The target was a DUF2846 domain-containing protein from Mucilaginibacter: MKKVDLMKVINLILLSFFIQSSKAQNLRRDSSIHLDIEFGEHFKKDKVDLFINDSLIFKNAILTSNKYYGLTYVWVTVEKKNGRYFISTSETKTSYPITIDSEVGKINLRYHGKLKKFEIKSVRGKYVVFNTGRHSEITCTQTVRPPLFD

The starting binder was a nanobody, numbered here sequentially along its chain: QVQLVESGGGSVQAGGSLRLSCVASGDVSSVKVVGWFRQAPGKEREGVAALIISDGSTYYADSVKGRFTVSLDNAKNTVYLQMNSLKPEDTALYYCAATEVFVRYRLRVGVYDYWGQGTQVTVSA

Predicted structure:
């Protein structure tokens, strides 16, 4: 292979990667989702801090559930692409690279001044929904498939 | 920001078929569900079908189940609504909608944040 031909191939590969990265605005596939967190029912202007494996993700996020649909529209998605992890949230909308040295094993919420700890098990699924109810109790539900009804 | 553009509407006789297209652009990686809605004159906008982007699951209103099919072409960022065995009662302005959450009530208008302009479908007897 001539040196000129190799440099052209390398530049073409780099340009293709750059173009793909700058235009990576495709509809998401399930295979890239590593963890998805949504906040659902019965939140009433509740302030929460969200931690994933002890890393702070949201500070003082305001959660208000729509009374008709039971949704806060607050979410966090962790994706794994080519061995690297990326996070996006309802606040940022765009993905940021993050370093995760192990699978997500816990999600912690600071809620009404108290830290609530939830163990995440991969066999229960990558889709996580938090709801609140009586006595400021928080429930954590994992599913293998997206948490949908009708 | 997500932009949605519908196309493929038109006039057809009862028993005919149409395929609607919804092309998504902008920050589409945040979209988790795409829905099809319709509004006949003098009626409320109602849900027709929904597609879960991540796993391809589909959901249909009872009135269209078995006749309509929703599908995704991810390479084109396009969601289709194939409408078969059309009836005069299917006459409506059809809208594409998208949301960034996995919704509990997939066929309800209020859970969707982004909307297209609509495309008219007219089914004559």
């Amino acid at each position: 292979m001539k040196k000129v031909d190799l440099m052209k191939v390398i530049n073409l590969i780099l340009l293709s990667f750059f173009i793909q990265s700058s235009k990576a605005q495709n509809l998401r596939r399930d295979s890239s989702i590593h963890l998805d967190i949504e906040f659902g029912e019965h939140f009433k202007k509740d302030k929460v801090d969200l931690f994933i494996n002890d890393s702070l993700i949201f500070k003082n996020a305001i959660l208000t559930s729509n009374k008709y649909y039971g949704l806060t529209y607050v979410w966090v998605t962790v994706e794994k692409k080519n061995g690297r992890y990326f996070i996006s949230t309802s606040e940022t909308k765009t993905s940021y690279p993050i370093t995760i040295d192990s699978e997500v094993g816990k999600i912690n919420l600071r809620y009404h001044g108290k830290l609530k700890k939830f163990e995440i098990k991969s066999v229960r699924g990558k889709y996580v929904v938090f709801n609140t109810g009586r006595h400021s109790e928080i429930t954590c539900t994992q599913t293998v498939r997206p948490p949908l009804f009708d | 920001q997500v932009q949605l553009v519908e196309s493929g509407g038109g006039s057809v006789q009862a028993g005919g078929s149409l395929r609607l297209s919804c092309v998504a652009s902008g920050d589409v990686s945040s979209v988790k569900v795409v829905g099809w809605f319709r509004q006949a004159p003098g009626k409320e906008r109602e849900g027709v079908a929904a597609l879960i982007i991540s796993d391809g699951s589909t959901y249909y209103a009872d009135s269209v189940k078995g006749r309509f099919t929703v599908s995704l072409d991810n390479a084109k960022n396009t969601v289709y609504l194939q409408m078969n065995s059309l009836k005069p009662e299917d006459t409506a302005l059809y809208y594409c909608a998208a949301t960034e959450v996995f919704v509990r009530y997939r066929l309800r208008v209020g859970v969707y944040d982004y909307w297209g302009q609509g495309t008219q479908v007219t089914v004559s007897a």

The site spanned a target loop around Q25 to R29, a strand surface bearing D36, E38 and W75, the tyrosines Y69 and Y73, and the tail from P146 to D150. The nanobody met it with all three of its binding loops, CDR1, CDR2 and CDR3, and a little framework. All structures were computed, so every effect on binding described here is a prediction, not a measurement.

The predicted consequence of S54Y+V101D was greatly weakened binding. In CDR2, S54 had made a backbone hydrogen bond with target D30, while V101 in CDR3 lay against target E38, Y73 and W75. The mutant had no reliable binding pose. Aspartate would put a negative charge beside E38, and tyrosine might crowd the serine's place, but the two effects could not be separated.

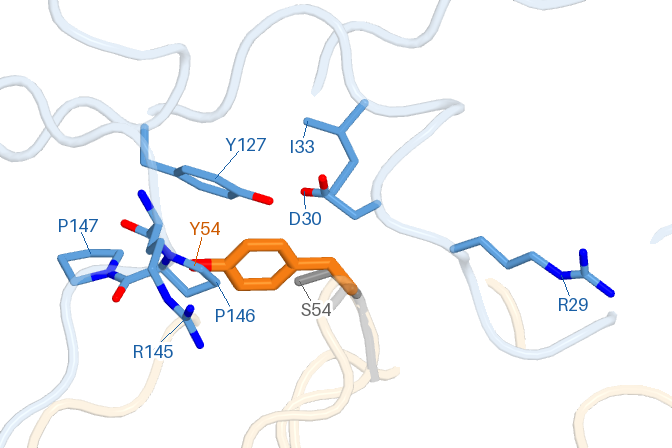
S54Y laid onto the earlier pose near target D30 and P146, with the old side chain gray, the new one orange and target residues blue. These views use one predicted model apiece and draw its polar contacts as dashes; the text counts only contacts that most of the models share.

When I52T+D55P was introduced into the starting design, the modeled complex was far weaker. These CDR2 residues had held the target's tail, I52 against P146 and L148, and D55 through a salt bridge with R145. The mutant could not be placed with confidence. Threonine offers less nonpolar surface, and proline removes the charge while constraining the loop.

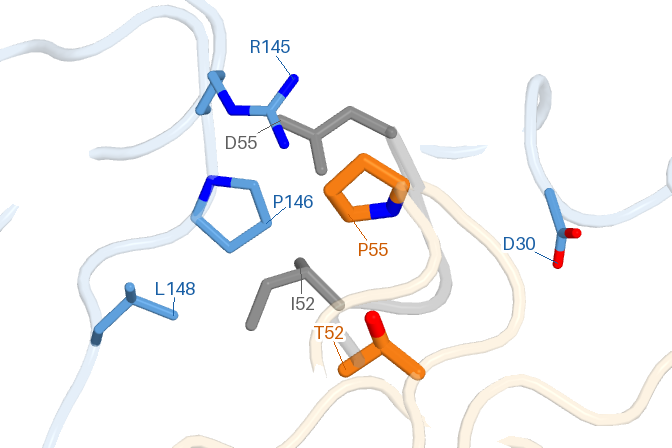
I52T+D55P beside target R145, P146 and L148.

The K32Y+G110P change badly hurt predicted binding. K32 in CDR1 had formed salt bridges with target D36 and E38, whereas G110 in CDR3 only grazed target Y69 and Y73. No trustworthy pose emerged. Tyrosine cannot balance an acidic patch, and proline may have denied CDR3 a backbone shape open to glycine.

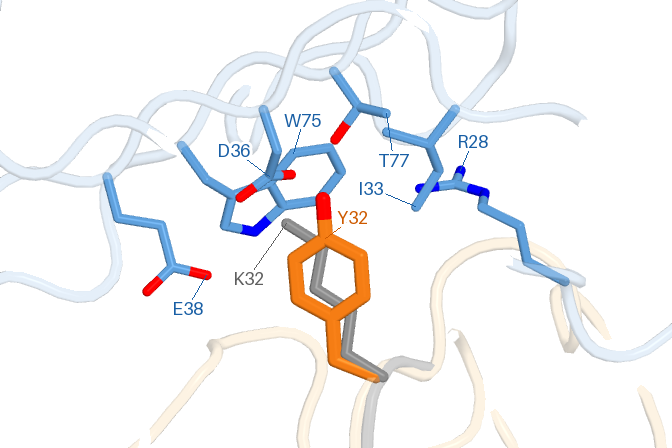
K32Y laid onto the earlier pose, near target D36, E38 and W75.

In the models, E100T+F102P appeared to compromise binding severely. Within CDR3, E100 had paired with target K93 and rested on W75. F102 had lain among target E38, Y127, P146 and P147, its backbone hydrogen-bonded to E38. The mutant's placement was uncertain, plausibly because it gave up a charge, an aromatic ring and a backbone NH together.

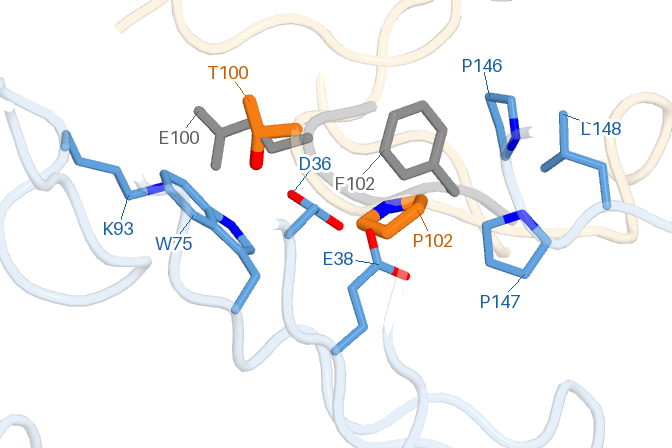
E100T+F102P laid onto the earlier pose, near target E38, W75, K93 and P146.

F102V+G110M resulted in much weaker predicted binding, with no dependable pose. Valine keeps the backbone NH and nonpolar character of F102, but is probably too short to span the space between the target's strand and tail. Methionine also added bulk at the lightly contacting G110, so the ring's loss was not tested alone.

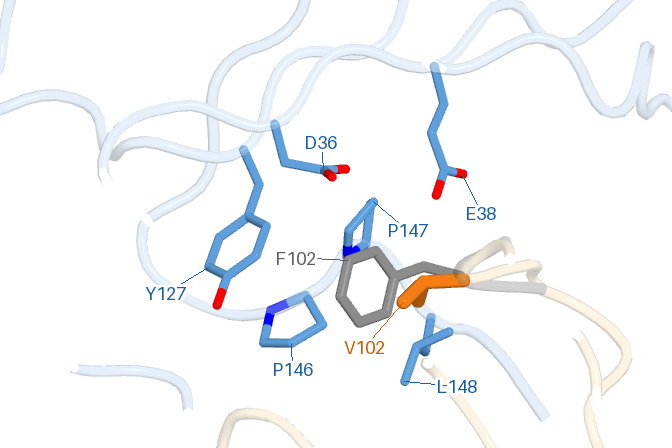
F102V laid onto the earlier pose, near target E38, Y127 and P146.

With D27Y+Y105W, the modeled complex was about as tight as the starting one. In CDR1, D27 had hardly reached target Q25; tyrosine packed against Q25, K93 and T94 and hydrogen-bonded to the backbone of K93 and S95. In CDR3, tryptophan kept the contact of Y105 with target Y69 and added D150. Elsewhere, the binder gained contacts with target R28 and R29 but lost the backbone bond from S54 to target D30. The added contacts brought no clear benefit, and neither mutation was kept.

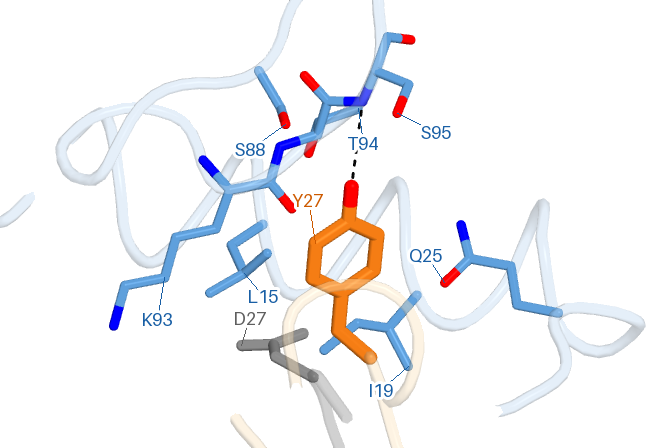
D27Y beside target Q25, K93, T94 and S95.

The K32L+I52D change was very damaging to predicted binding and left the pose unresolved. Leucine removed the positive charge facing target D36 and E38, while aspartate put a charge where I52 had touched target P146 and L148. Each side chain seemed to have the opposite chemistry to the one its surroundings called for.

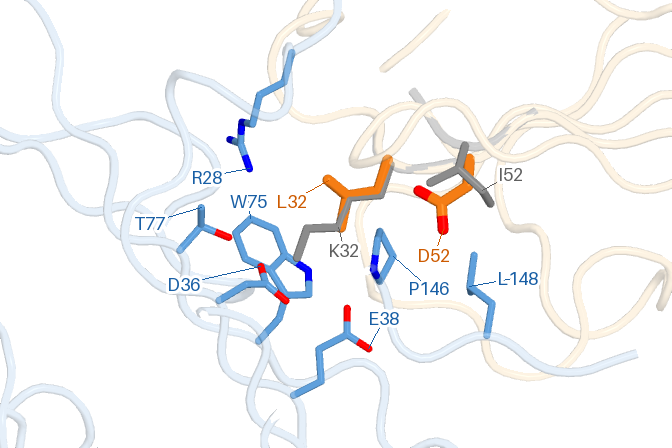
K32L+I52D laid onto the earlier pose, near target D36, E38, P146 and L148.

By prediction, S54E+G110L appeared to undermine binding heavily, and no convincing complex formed. Glutamate at CDR2 position 54 would bring a longer, acidic side chain toward target D30. Leucine at CDR3 position 110 might crowd the target tyrosines or distort the loop. Both positions may simply have needed small residues.

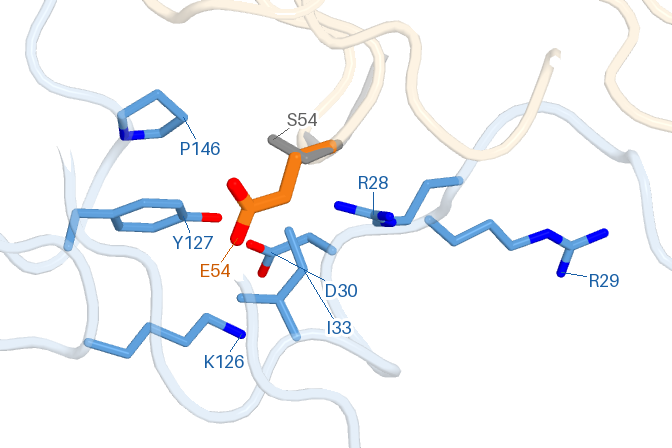
S54E laid onto the earlier pose, near target R28, D30 and I33.

The computed consequence of K32R+S57N was weakened binding. The drop was less severe than the earlier ones, though the pose was again uncertain. Arginine preserved the charge facing target D36 and E38, perhaps with poorer geometry. Asparagine may also have disturbed the hydrogen bond from CDR2 residue S57 to target R145.

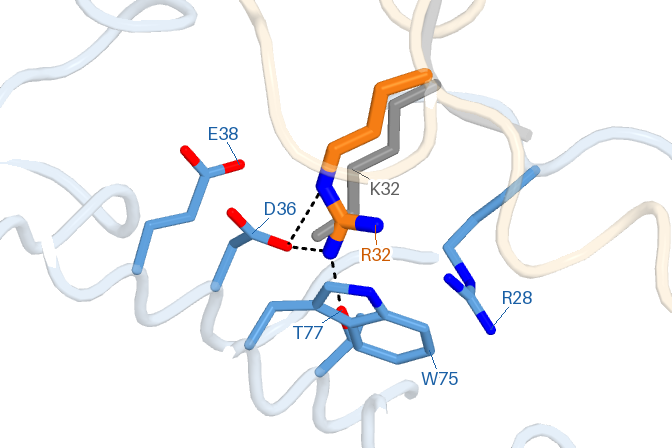
K32R beside target D36, E38 and W75.

When I52D+R106G was introduced, the predicted complex was far weaker and had no settled arrangement. I52 and the CDR3 residue R106 had both leaned on target L148, and the backbone of R106 had bonded to target D150. A charge at one position and a missing side chain at the other probably left L148 poorly covered.

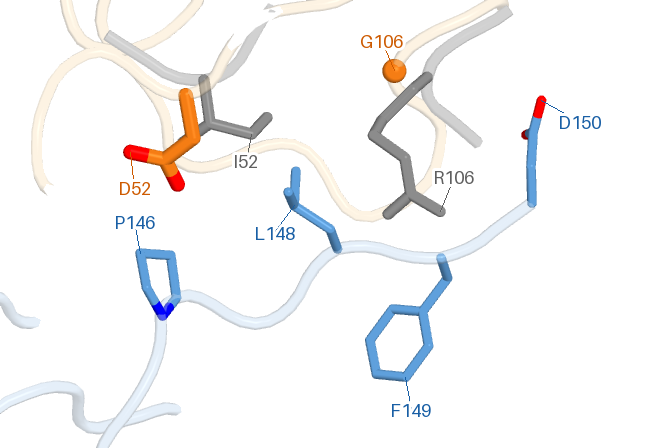
I52D+R106G beside target P146, L148 and D150.

The V28R+G110D change sharply hurt modeled binding. V28 in CDR1 had packed against target Q25 and N26, with a backbone hydrogen bond to Q25. No credible pose was found. Arginine would add bulk and charge near an already basic target loop, and aspartate again displaced the flexible glycine in CDR3.

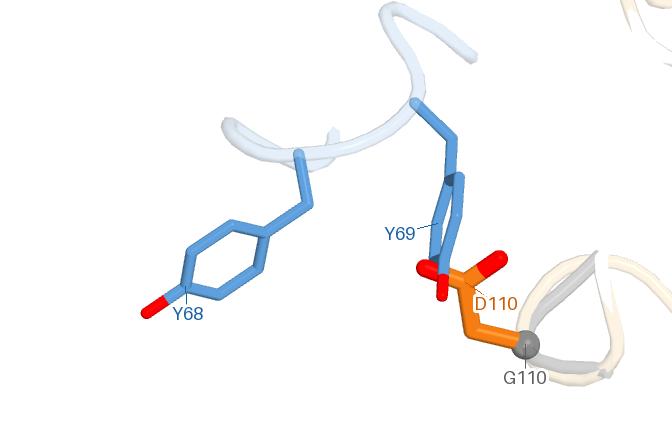
G110D laid onto the earlier pose, near target Y68 and Y69.

K32M+T99L appeared, in the calculations, to compromise binding greatly and gave no reliable pose. Methionine approximates lysine's shape but cannot form its salt bridges with target D36 and E38. T99 in CDR3 had only brushed target Y73, although leucine there could have disturbed the loop.

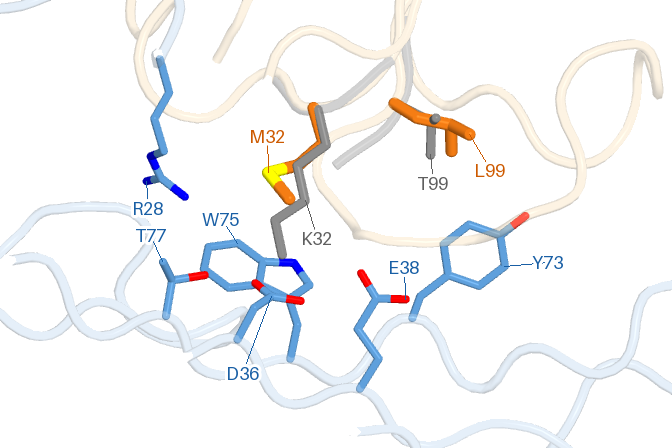
K32M+T99L beside target D36, E38 and Y73.

The predicted consequence of S29N+D113G was strengthened binding. In CDR1, S29 had made a backbone hydrogen bond to target R28. Asparagine kept it, packed against target Q25 and R28, and added hydrogen bonds with Q25 and S95. In CDR3, position 113 went from skimming target Y73 to having no steady contact. Binder E100 gained a hydrogen bond to target W75, while R106 lost its backbone bond to D150. The longer polar reach of asparagine offered a likely explanation, though D113G may have contributed. This mutant became the best design so far.

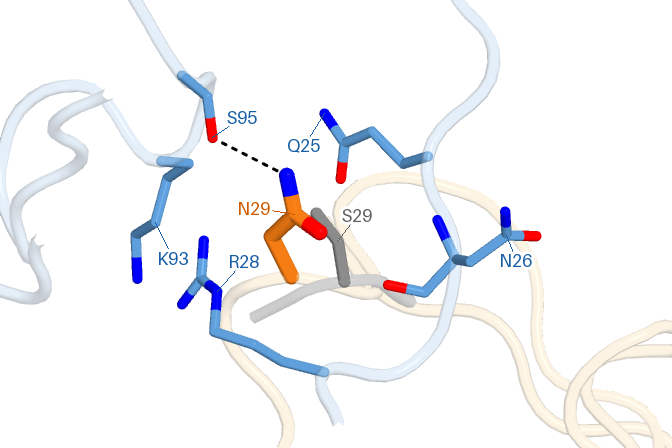
S29N beside target Q25, R28 and S95.

When N29Y+F102K was introduced into that design, the modeled complex was far weaker, with no clear pose. Tyrosine probably could not reproduce the compact hydrogen bonding of N29 with target Q25 and S95. Lysine replaced the ring of F102 with a flexible, charged chain, an unpromising match for target Y127, P146, P147 and L148 despite the nearby E38.

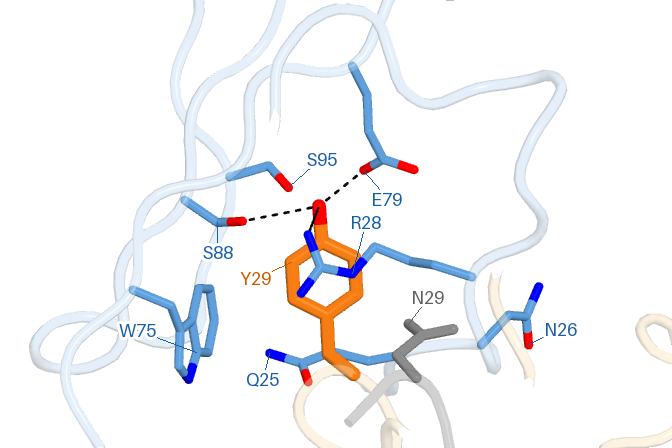
N29Y beside target Q25, R28 and S95.

The S30L+R106Y change helped predicted binding. In CDR1, S30 had touched target W75, and leucine reached K93 as well. In CDR3, tyrosine gave up a salt bridge that R106 had by then formed with target D150, but stayed against L148 and hydrogen-bonded to the backbone of P147. Binder K32 gained a hydrogen bond to target T77, while V28 and N29 each lost a backbone bond. Better coverage of nonpolar surface may have outweighed those losses. Both mutations were carried forward in the best design so far.

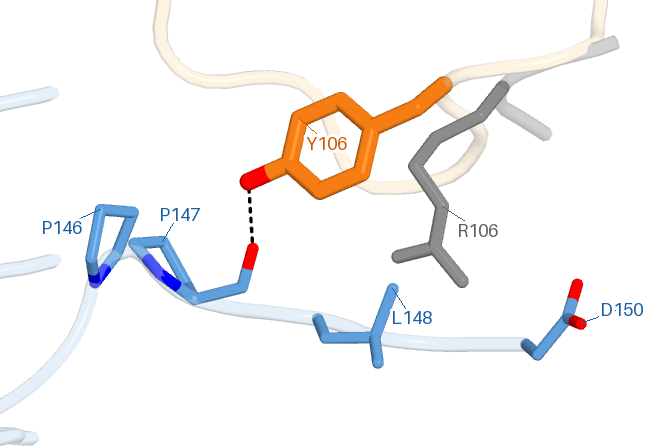
R106Y beside target P147, L148 and D150.

In the models, L30S+I53V appeared to compromise binding severely. Serine at position 30 kept target W75 but lost K93. In CDR2, valine still touched target L27 and R28, but lacked the backbone bond that I53 had made to R28. Binder A24, N29 and L72 also lost contacts with that target loop, and a regained salt bridge from D55 to target R145 evidently did not compensate. The leucine design remained the best so far.

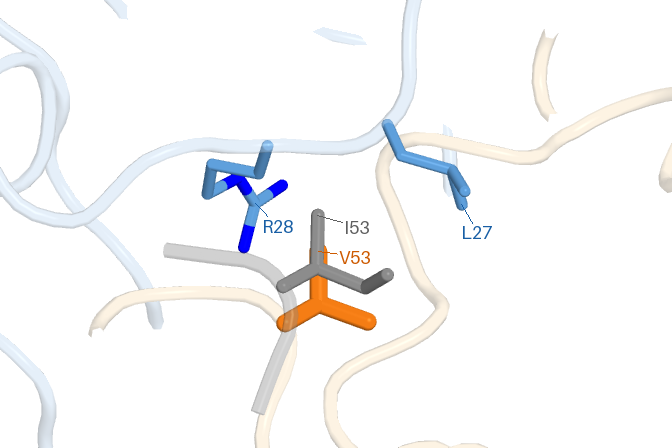
I53V beside target L27 and R28.

G26L+I53V resulted in stronger predicted binding. G26 in CDR1 had made no steady contact; leucine packed against target Q25 and L27 and formed a backbone hydrogen bond with Q25. V53 touched only target L27. Binder V28 left target Q25 to L27, while L30 gained R29 and T77. Because I53V was shared with the previous mutant, the contrast pointed to the leucines at 26 and 30, without showing whether valine itself helped. This became the best design so far.

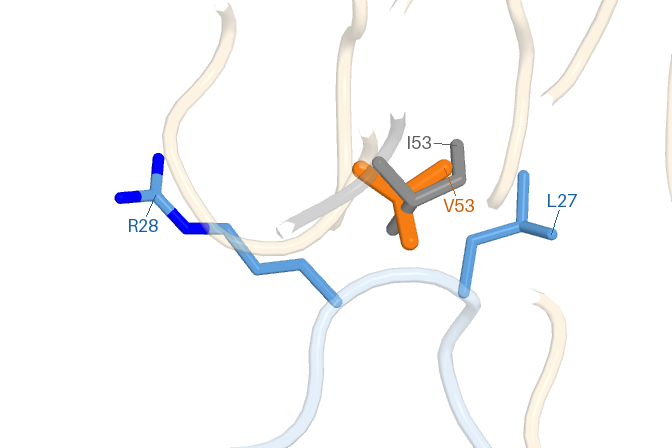
I53V next to target L27 and R28.

When V28Q+V101K was introduced, the predicted complex was far weaker and could not be confidently posed. V28 had by then settled against target K93 and T94, where glutamine would be longer and more polar. V101 still lay against target E38, Y73 and W75. Lysine, like aspartate earlier, accompanied a large loss there, suggesting that this aromatic surface suited neither charge.

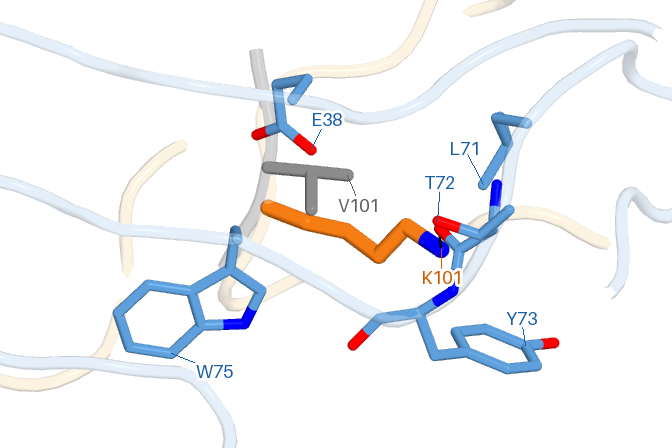
V101K beside target E38, Y73 and W75.

The best design overall carried G26L+S29N+S30L+I53V+R106Y+D113G. It was predicted to bind far better than the start, with a confidently modeled interface: QVQLVESGGGSVQAGGSLRLSCVASLDVNLVKVVGWFRQAPGKEREGVAALIVSDGSTYYADSVKGRFTVSLDNAKNTVYLQMNSLKPEDTALYYCAATEVFVRYYLRVGVYGYWGQGTQVTVSA

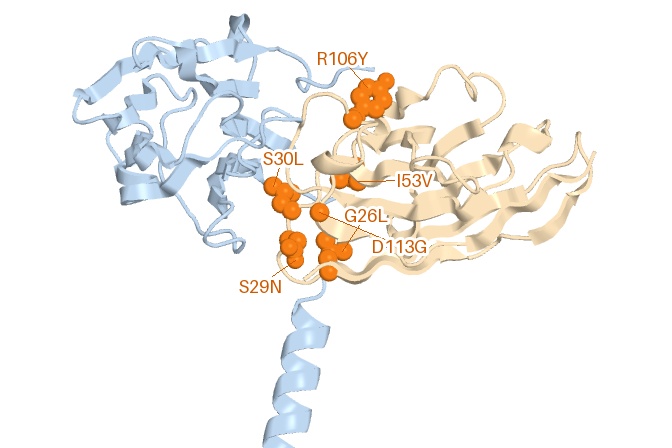
The whole final complex, with the target pale blue, the binder pale orange and side chains that differ from the start as orange spheres.

For this target, the predictions favored a conserved center with added packing around it. At the center, binder K32 supplied a positive charge for target D36 and E38, and E100 a negative one for target K93. V101 offered a small nonpolar side chain to target Y73 and W75, F102 an aromatic ring to Y127 and P146, and I52 a hydrophobic contact to P146 and L148. Around these, the models favored leucine at 26 against target Q25 and L27, leucine at 30 over W75, asparagine at 29 and tyrosine at 106 against L148. Framework residues N74 and N77 hydrogen-bonded to the backbone of the target loop around L27.

The predictions argued against replacing K32, F102 or G110, putting charge at 52 or 101, and enlarging S54 or V28. Since mutations always came in pairs, these preferences remained inferences, strongest where several different substitutions pointed the same way.